The target is the signal recognition particle 19 kDa protein from Thermoplasmata, or possibly one domain of it. Its site spans loops, strands and helices, mixing many lysines and arginines with aromatic side chains.

Target sequence: MRDKWVIWPIYIDATASRKQGRKISRERAVKNPTADDIVKAAKKLGLNPVKEEKSYPKRWWRREGRVLVDKKERKMSILVKIAENVKQSKLNI

The starting design is an 86-residue helical minibinder: ESIFEKAEKFAEKILGKDDEKLLERFKEFLKEYRNSSFFTEELSEFYRGLKKNYESGKIDEEFVVEMFESFMDMVEDHFEDEKENQ

Folding the sequences together gives this model.
Amino acid sequence: MRDKWVIWPIYIDATASRKQGRKISRERAVKNPTADDIVKAAKKLGLNPVKEEKSYPKRWWRREGRVLVDKKERKMSILVKIAENVKQSKLNI
Amino acid sequence: ESIFEKAEKFAEKILGKDDEKLLERFKEFLKEYRNSSFFTEELSEFYRGLKKNYESGKIDEEFVVEMFESFMDMVEDHFEDEKENQ
């Protein structure tokens, strides 16, 4: 799917190391993000998210899923925006 | 026997029956990234973990097929990220 980025929850997970798969700094990341958290954030950002029931190879036992989002920006920029949005959602709880 | 030969043999065993397109993709993957230290390390971890869990019965053949696809997607993301940062 060339028109969508694949976003695994581990990419923005503050509890994961970069070797495990985190792609943004821990300061920008979120503790234990879910695919549903990412879907909600991506909807607010207008990225038309699609959730898939796939497992990340390095922690498949968690069965976390993944989210496909529109390639409206560079992947790193989208990851940071999604993580920020998820953080804000958790603070408003 | 290199990790590449071991992984290719395992992929042929699992994917060769009903998943020939995925097997071809994996073989091309091995050729393309053979000289990458990142890929070599990731392949080794992937293969050893996948084989161990399959042979012990913790995961079934259908899930192993999914893991091959997810592994290749993960590696492609890594190299696409490198291209964007260059």

All structures and binding effects described here are computed, not measured. Each mutant is built on and compared with the baseline, the best design up to that point, and substitutions are always in the binder.

## M74A+D77I

What happens when the binder's fourth helix takes M74A+D77I?

Prediction: The mutant is predicted to bind far worse. In the baseline, Met74 rests against the target's Tyr56 and Pro57, while Asp77 hydrogen-bonds to target Tyr11 and forms a salt bridge with target Lys75. The mutant cannot be placed reliably. Lost nonpolar bulk, lost charge or both could be responsible.

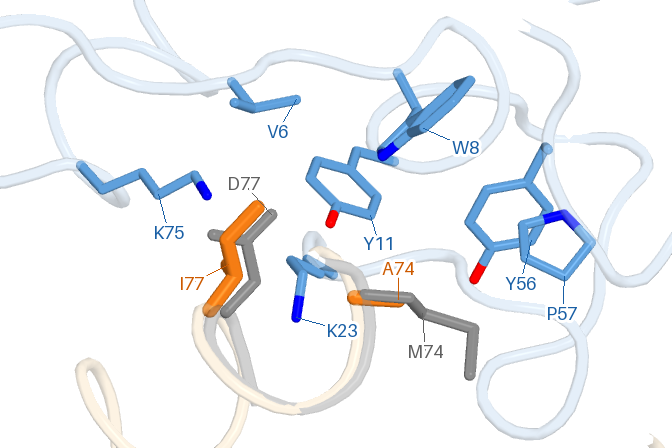
M74A+D77I laid onto the earlier design's pose, with old side chains gray, new ones orange and target residues, including Tyr11, Tyr56, Pro57 and Lys75, blue. Here and below, any dashes link polar atoms that lie close in one sampled model; only those that persist from model to model count as bonds in the text.

## E41V

How does E41V, in the third helix, affect binding?

Prediction: It brings a predicted gain and becomes the baseline. The binder's Glu41 forms a salt bridge with target Lys19, whereas valine makes no lasting contact. The contacts do not explain the gain, but this bridge appears dispensable.

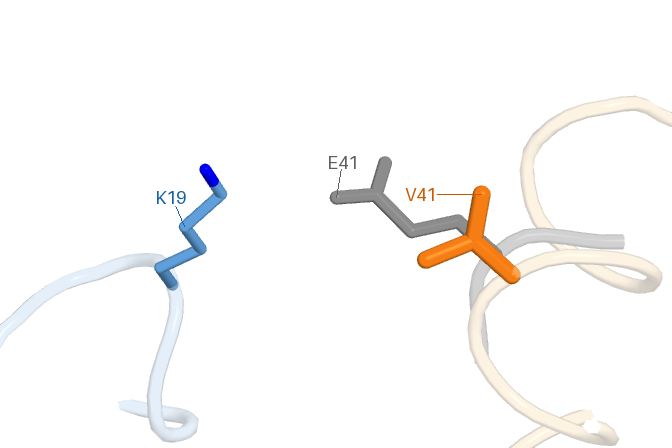
E41V with the target's Lys19.

## D73K

What follows from reversing a charge in the fourth helix with D73K?

Prediction: A large predicted loss follows. The binder's Asp73 pairs with target Arg66, and the mutant has no dependable binding position. Lysine probably turns that attraction into repulsion.

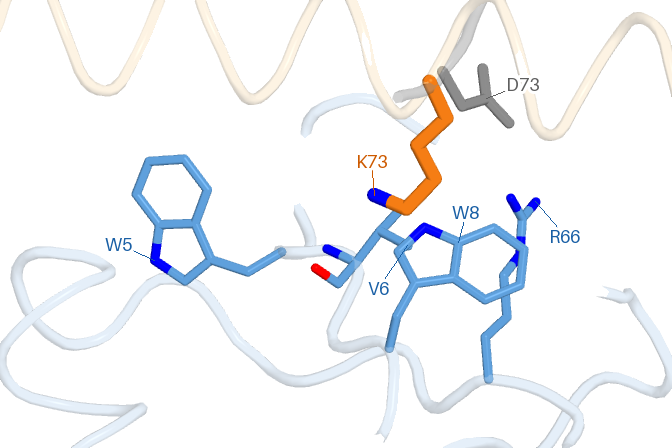
D73K laid onto the earlier design's pose, with target Trp5, Val6, Trp8 and Arg66.

## F63Y

What does F63Y do by adding a hydroxyl to a ring in the fourth helix?

Prediction: This mutant is predicted to bind much more weakly. The binder's Phe63 nestles against target Ser55, Trp60 and Arg63, but with tyrosine the complex is uncertain. The hydroxyl may lack room, or be costly to shield from water.

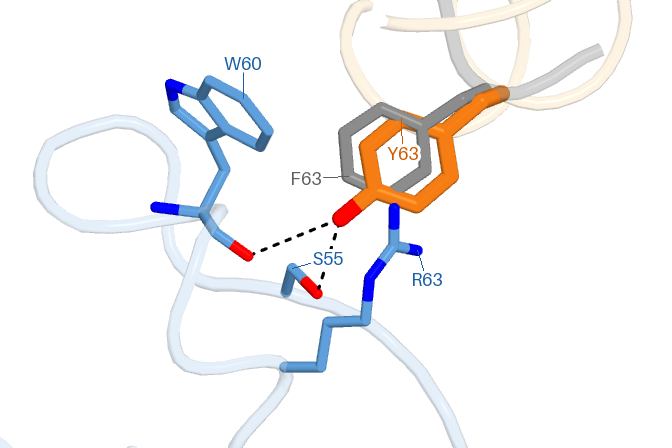
F63Y with the target's Ser55, Trp60 and Arg63.

## E80F

How does the binder respond to E80F, late in the fourth helix?

Prediction: Predicted binding is essentially unchanged, so the baseline stays. The binder's Glu80 only grazes target Trp5, while phenylalanine lies against it. Aromatic rings generally suit each other, yet this added contact brings no clear benefit.

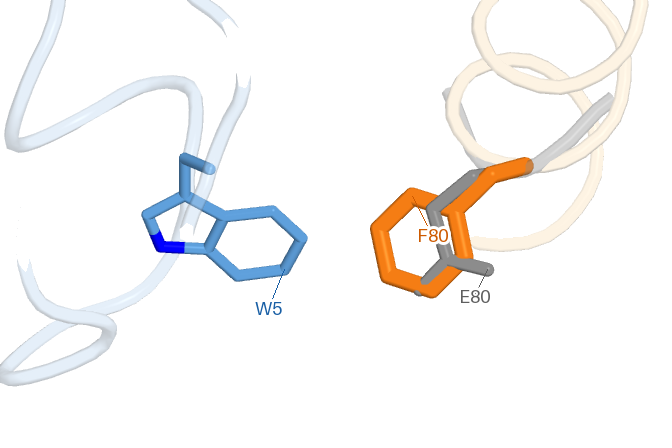
E80F with the target's Trp5.

## M74F

What comes of M74F, which exchanges one nonpolar side chain for another?

Prediction: The result is a large predicted loss. In this baseline, Met74 fits against target Tyr56, Pro57 and Lys58; the mutant has no reliable placement. A rigid ring may be unable to follow this loop as flexible methionine does. The earlier alanine mutant is also consistent with a need for the methionine's shape, though it carries another substitution.

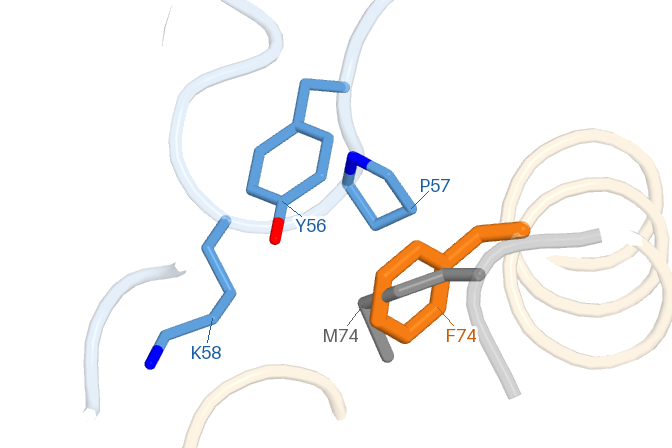
M74F with the target's Tyr56, Pro57 and Lys58.

## F29I+E42N

What is the effect of F29I+E42N, in the second and third helices?

Prediction: The pair is predicted to bind worse. Binder position 29 has no regular contact with the target before or after. At binder position 42, a salt bridge to target Lys58 becomes a hydrogen bond. The lost charge is a plausible cause, although F29I could also affect the binder's fold.

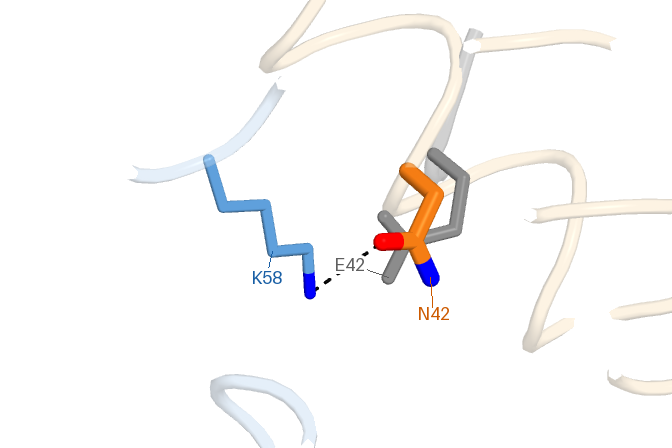
E42N with the target's Lys58.

## E69Y

How does E69Y, midway along the fourth helix, fare?

Prediction: It is predicted to bind more weakly. The binder's Glu69 makes a salt bridge with target Lys54, and tyrosine finds no consistent partner. A neutral ring apparently offers nothing to replace the charge attraction.

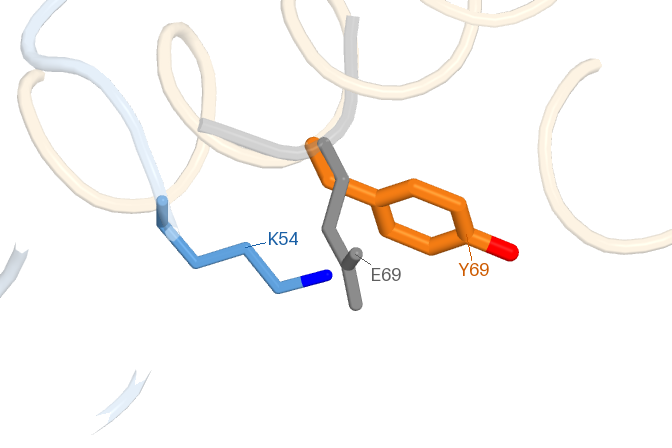
E69Y with the target's Lys54.

## E42N

What does E42N do on its own?

Prediction: It gives a predicted loss. The salt bridge to target Lys58 again becomes a hydrogen bond, and the binder's Ser70 loses its hydrogen bond to the backbone of target Ser55. E42N is thus enough to cause a loss without F29I, suggesting that a neutral amide is a poor stand-in for glutamate here.

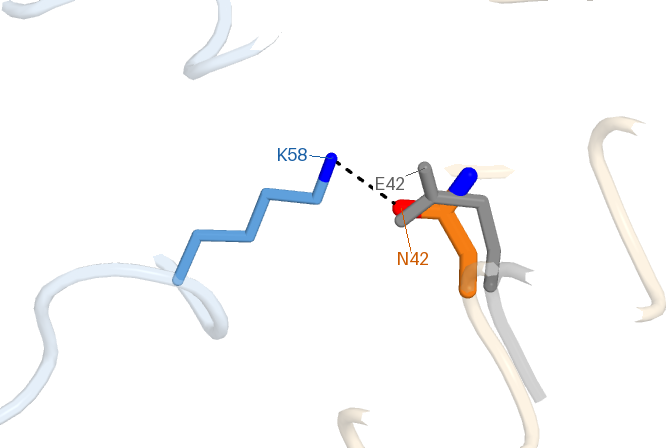
E42N alone, with the target's Lys58.

## D18Y+E80F

What happens with D18Y+E80F, which alters the first and fourth helices?

Prediction: The mutant is predicted to bind more tightly, and both substitutions join E41V in the baseline. The binder's Phe80 again leans on target Trp5, which glutamate only brushes. Binder position 18 has no sustained target contact as either residue. Since E80F alone makes little difference, D18Y seems to contribute, by itself or in combination, in a way the contacts do not reveal.

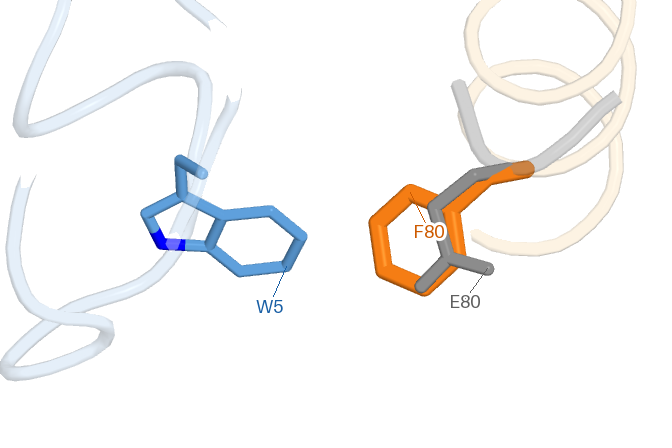
The E80F substitution with the target's Trp5.

## E42S

How does E42S, with its small polar side chain, compare with the baseline?

Prediction: It is predicted to bind far worse. The binder's Glu42 bridges to target Lys19 and Lys58 in this baseline, whereas serine scarcely reaches Lys58. Binder Glu45 also loses its bridge to Lys19. Elsewhere, binder Met67 trades target Ser55 for Pro57, and binder Asn53 meets target Trp60. These new contacts apparently cannot offset the lost charge pairing.

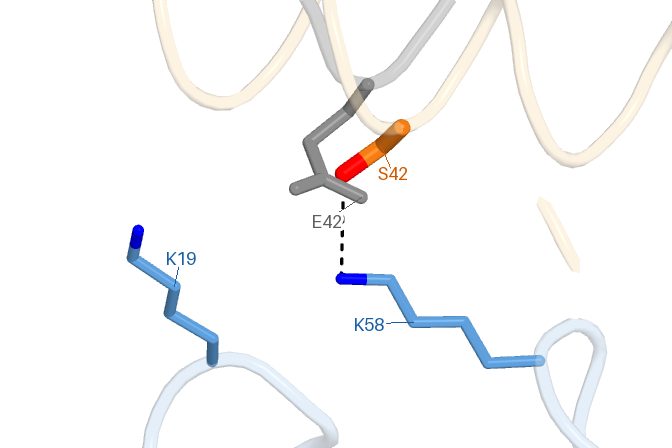
E42S with the target's Lys19 and Lys58.

## E66D

What results when E66D shortens an acidic side chain in the fourth helix?

Prediction: There is a predicted loss. The binder's Glu66 lies along target Lys54 and hydrogen-bonds to the backbone of target Ser55; aspartate instead forms a salt bridge with Lys54. Binder Asn53 gains contact with target Trp60, while binder Glu42 loses its bridge to target Lys19. With charge preserved, glutamate's longer reach is probably what matters.

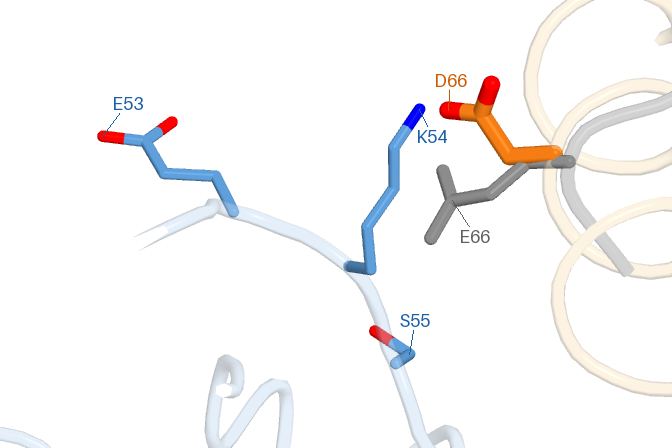
E66D with the target's Glu53, Lys54 and Ser55.

## D73P

What does D73P do within the fourth helix?

Prediction: The mutant is predicted to bind much more weakly. The baseline's Asp73 pairs with target Arg2 and Arg66, and no trustworthy complex emerges with proline. Proline can distort a helix, and like the earlier lysine it removes the negative charge, a likely shared cause.

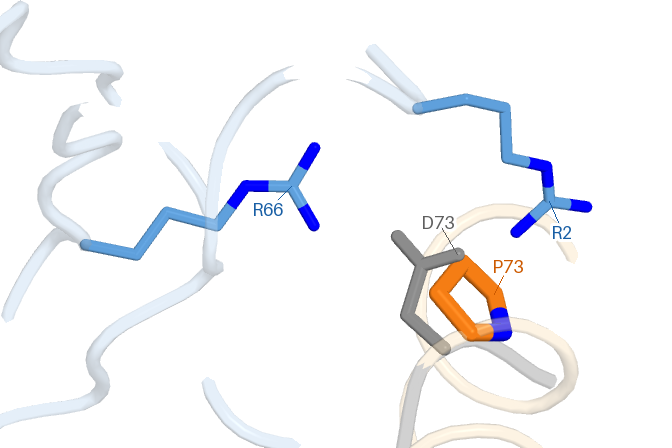
D73P with the target's Arg2 and Arg66.

## F80K

How does binding change when F80K replaces a ring with a positive charge?

Prediction: The predicted loss is large. The binder's Phe80 sits against target Trp5, whereas lysine ends up near the similarly charged target Lys71. Binder Glu42 loses its bridge to target Lys19, although binder Glu84 gains a backbone hydrogen bond with target Arg74. Because glutamate and phenylalanine perform alike at position 80 in an earlier baseline, repulsion may matter more than the missing ring.

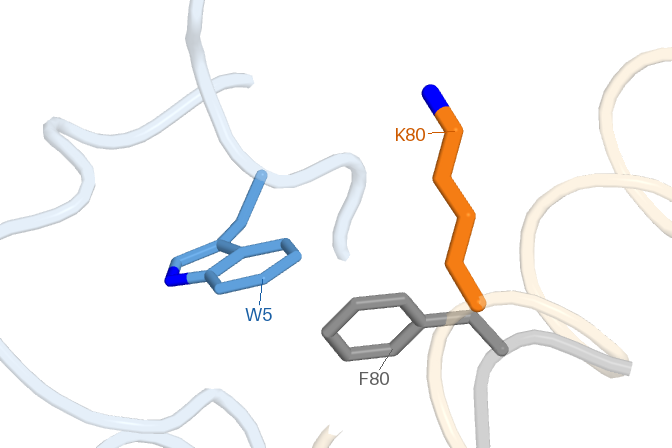
F80K with the target's Trp5.

## E42N+F63E

What comes of E42N+F63E, removing one acid and adding another?

Prediction: This combination is predicted to bind far worse. In the baseline, Glu42 pairs with target Lys19 and Lys58, and Phe63 contacts target Ser55, Trp60 and Arg63. The mutant's position is uncertain. E42N alone gives a smaller loss on an earlier baseline, so putting a charge beside Trp60 probably adds to the cost.

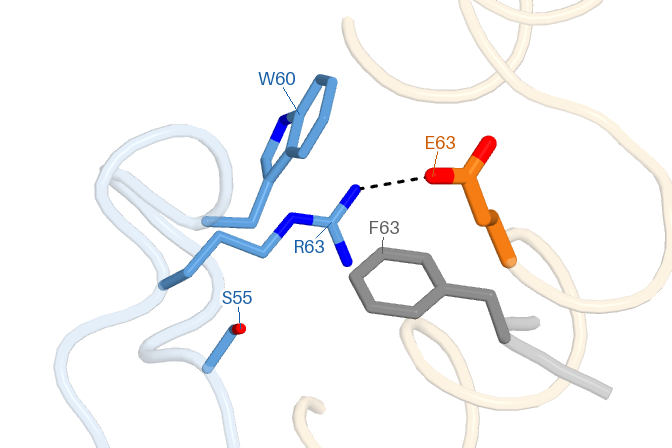
F63E with the target's Ser55, Trp60 and Arg63.

## I59P

How does I59P, in the loop before the fourth helix, affect the design?

Prediction: It produces a large predicted loss. The binder's Ile59 presses against target Trp60, and the proline mutant cannot be positioned with confidence. Proline may cover the tryptophan less well or force the loop into another shape.

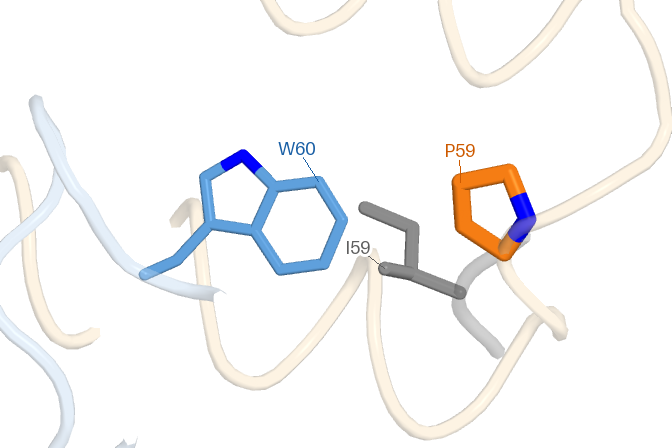
I59P with the target's Trp60.

## D60S

What about D60S, in the same binder loop?

Prediction: It is predicted to bind better and is carried into the baseline. Neither aspartate nor serine keeps in contact with the target, so the contacts leave the gain unexplained. An effect on the loop's shape is one possibility.

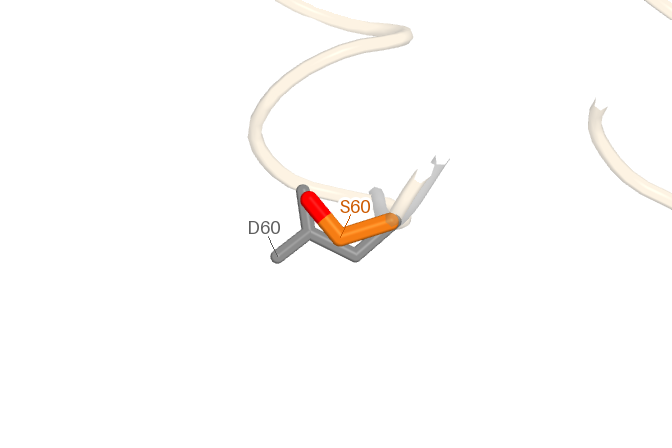
D60S, with no target residue near enough to be drawn.

## E42F+E76L

What happens when E42F+E76L makes two acidic positions nonpolar?

Prediction: The mutant is predicted to bind far more weakly. The binder's Glu42 bridges to target Lys19 and Lys58, while its Glu76, in the fourth helix, has no persistent target partner. No reliable arrangement emerges after the change. Losing Glu42 would fit the other results at that position, but E76L may contribute too.

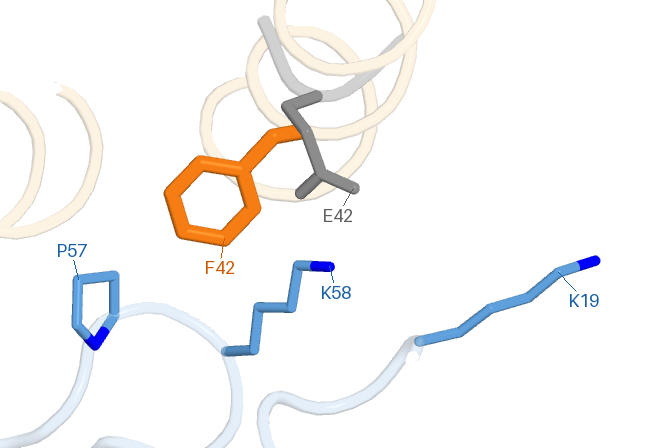
E42F with the target's Lys19, Pro57 and Lys58.

## What does this target want from a binder?

The best design overall carries D18Y+E41V+D60S+E80F and is predicted to bind far better than the start, with a confidently modelled interface.

Final sequence: ESIFEKAEKFAEKILGKYDEKLLERFKEFLKEYRNSSFFTVELSEFYRGLKKNYESGKISEEFVVEMFESFMDMVEDHFFDEKENQ

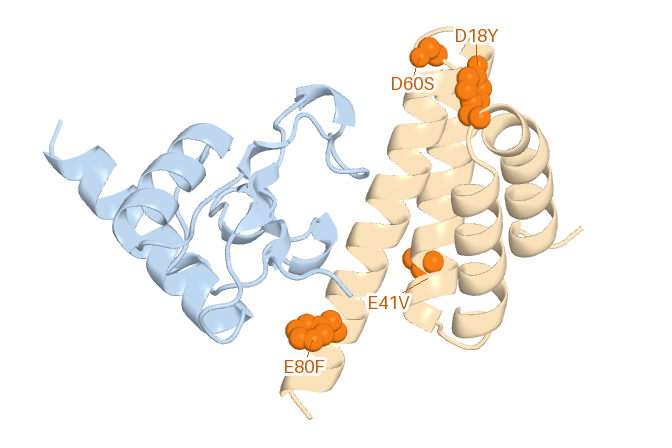
The whole final complex, with the target pale blue, the binder pale orange and side chains that differ from the start as orange spheres.

The predictions favor a closely fitted, largely nonpolar patch against the target loop from Ser55 to Trp60. The binder supplies isoleucine at 59, an aromatic ring without a hydroxyl at 63 and flexible methionine at 74. Its Met67 and Ser70 also contact this loop, though no mutant tests them.

Around that patch, they favor acids facing the target's positive charges: binder Glu42 for target Lys19 and Lys58, Glu69 for Lys54, and Asp73 for Arg2 and Arg66. Binder position 66 appears to need glutamate's length to reach the target backbone. Binder Asp77 meets target Tyr11 and Lys75, although its contribution is never isolated. Binder position 80, beside target Trp5, accepts phenylalanine or glutamate.

The predicted gains all involve binder positions that end up without lasting target contact, namely 18, 41 and 60, so such positions are worth exploring. The predictions argue against neutralizing the binder's Glu42 or Glu69, shortening its Glu66, placing lysine at 73 or 80, introducing proline at 59 or 73, and enlarging the side chains at 63 or 74.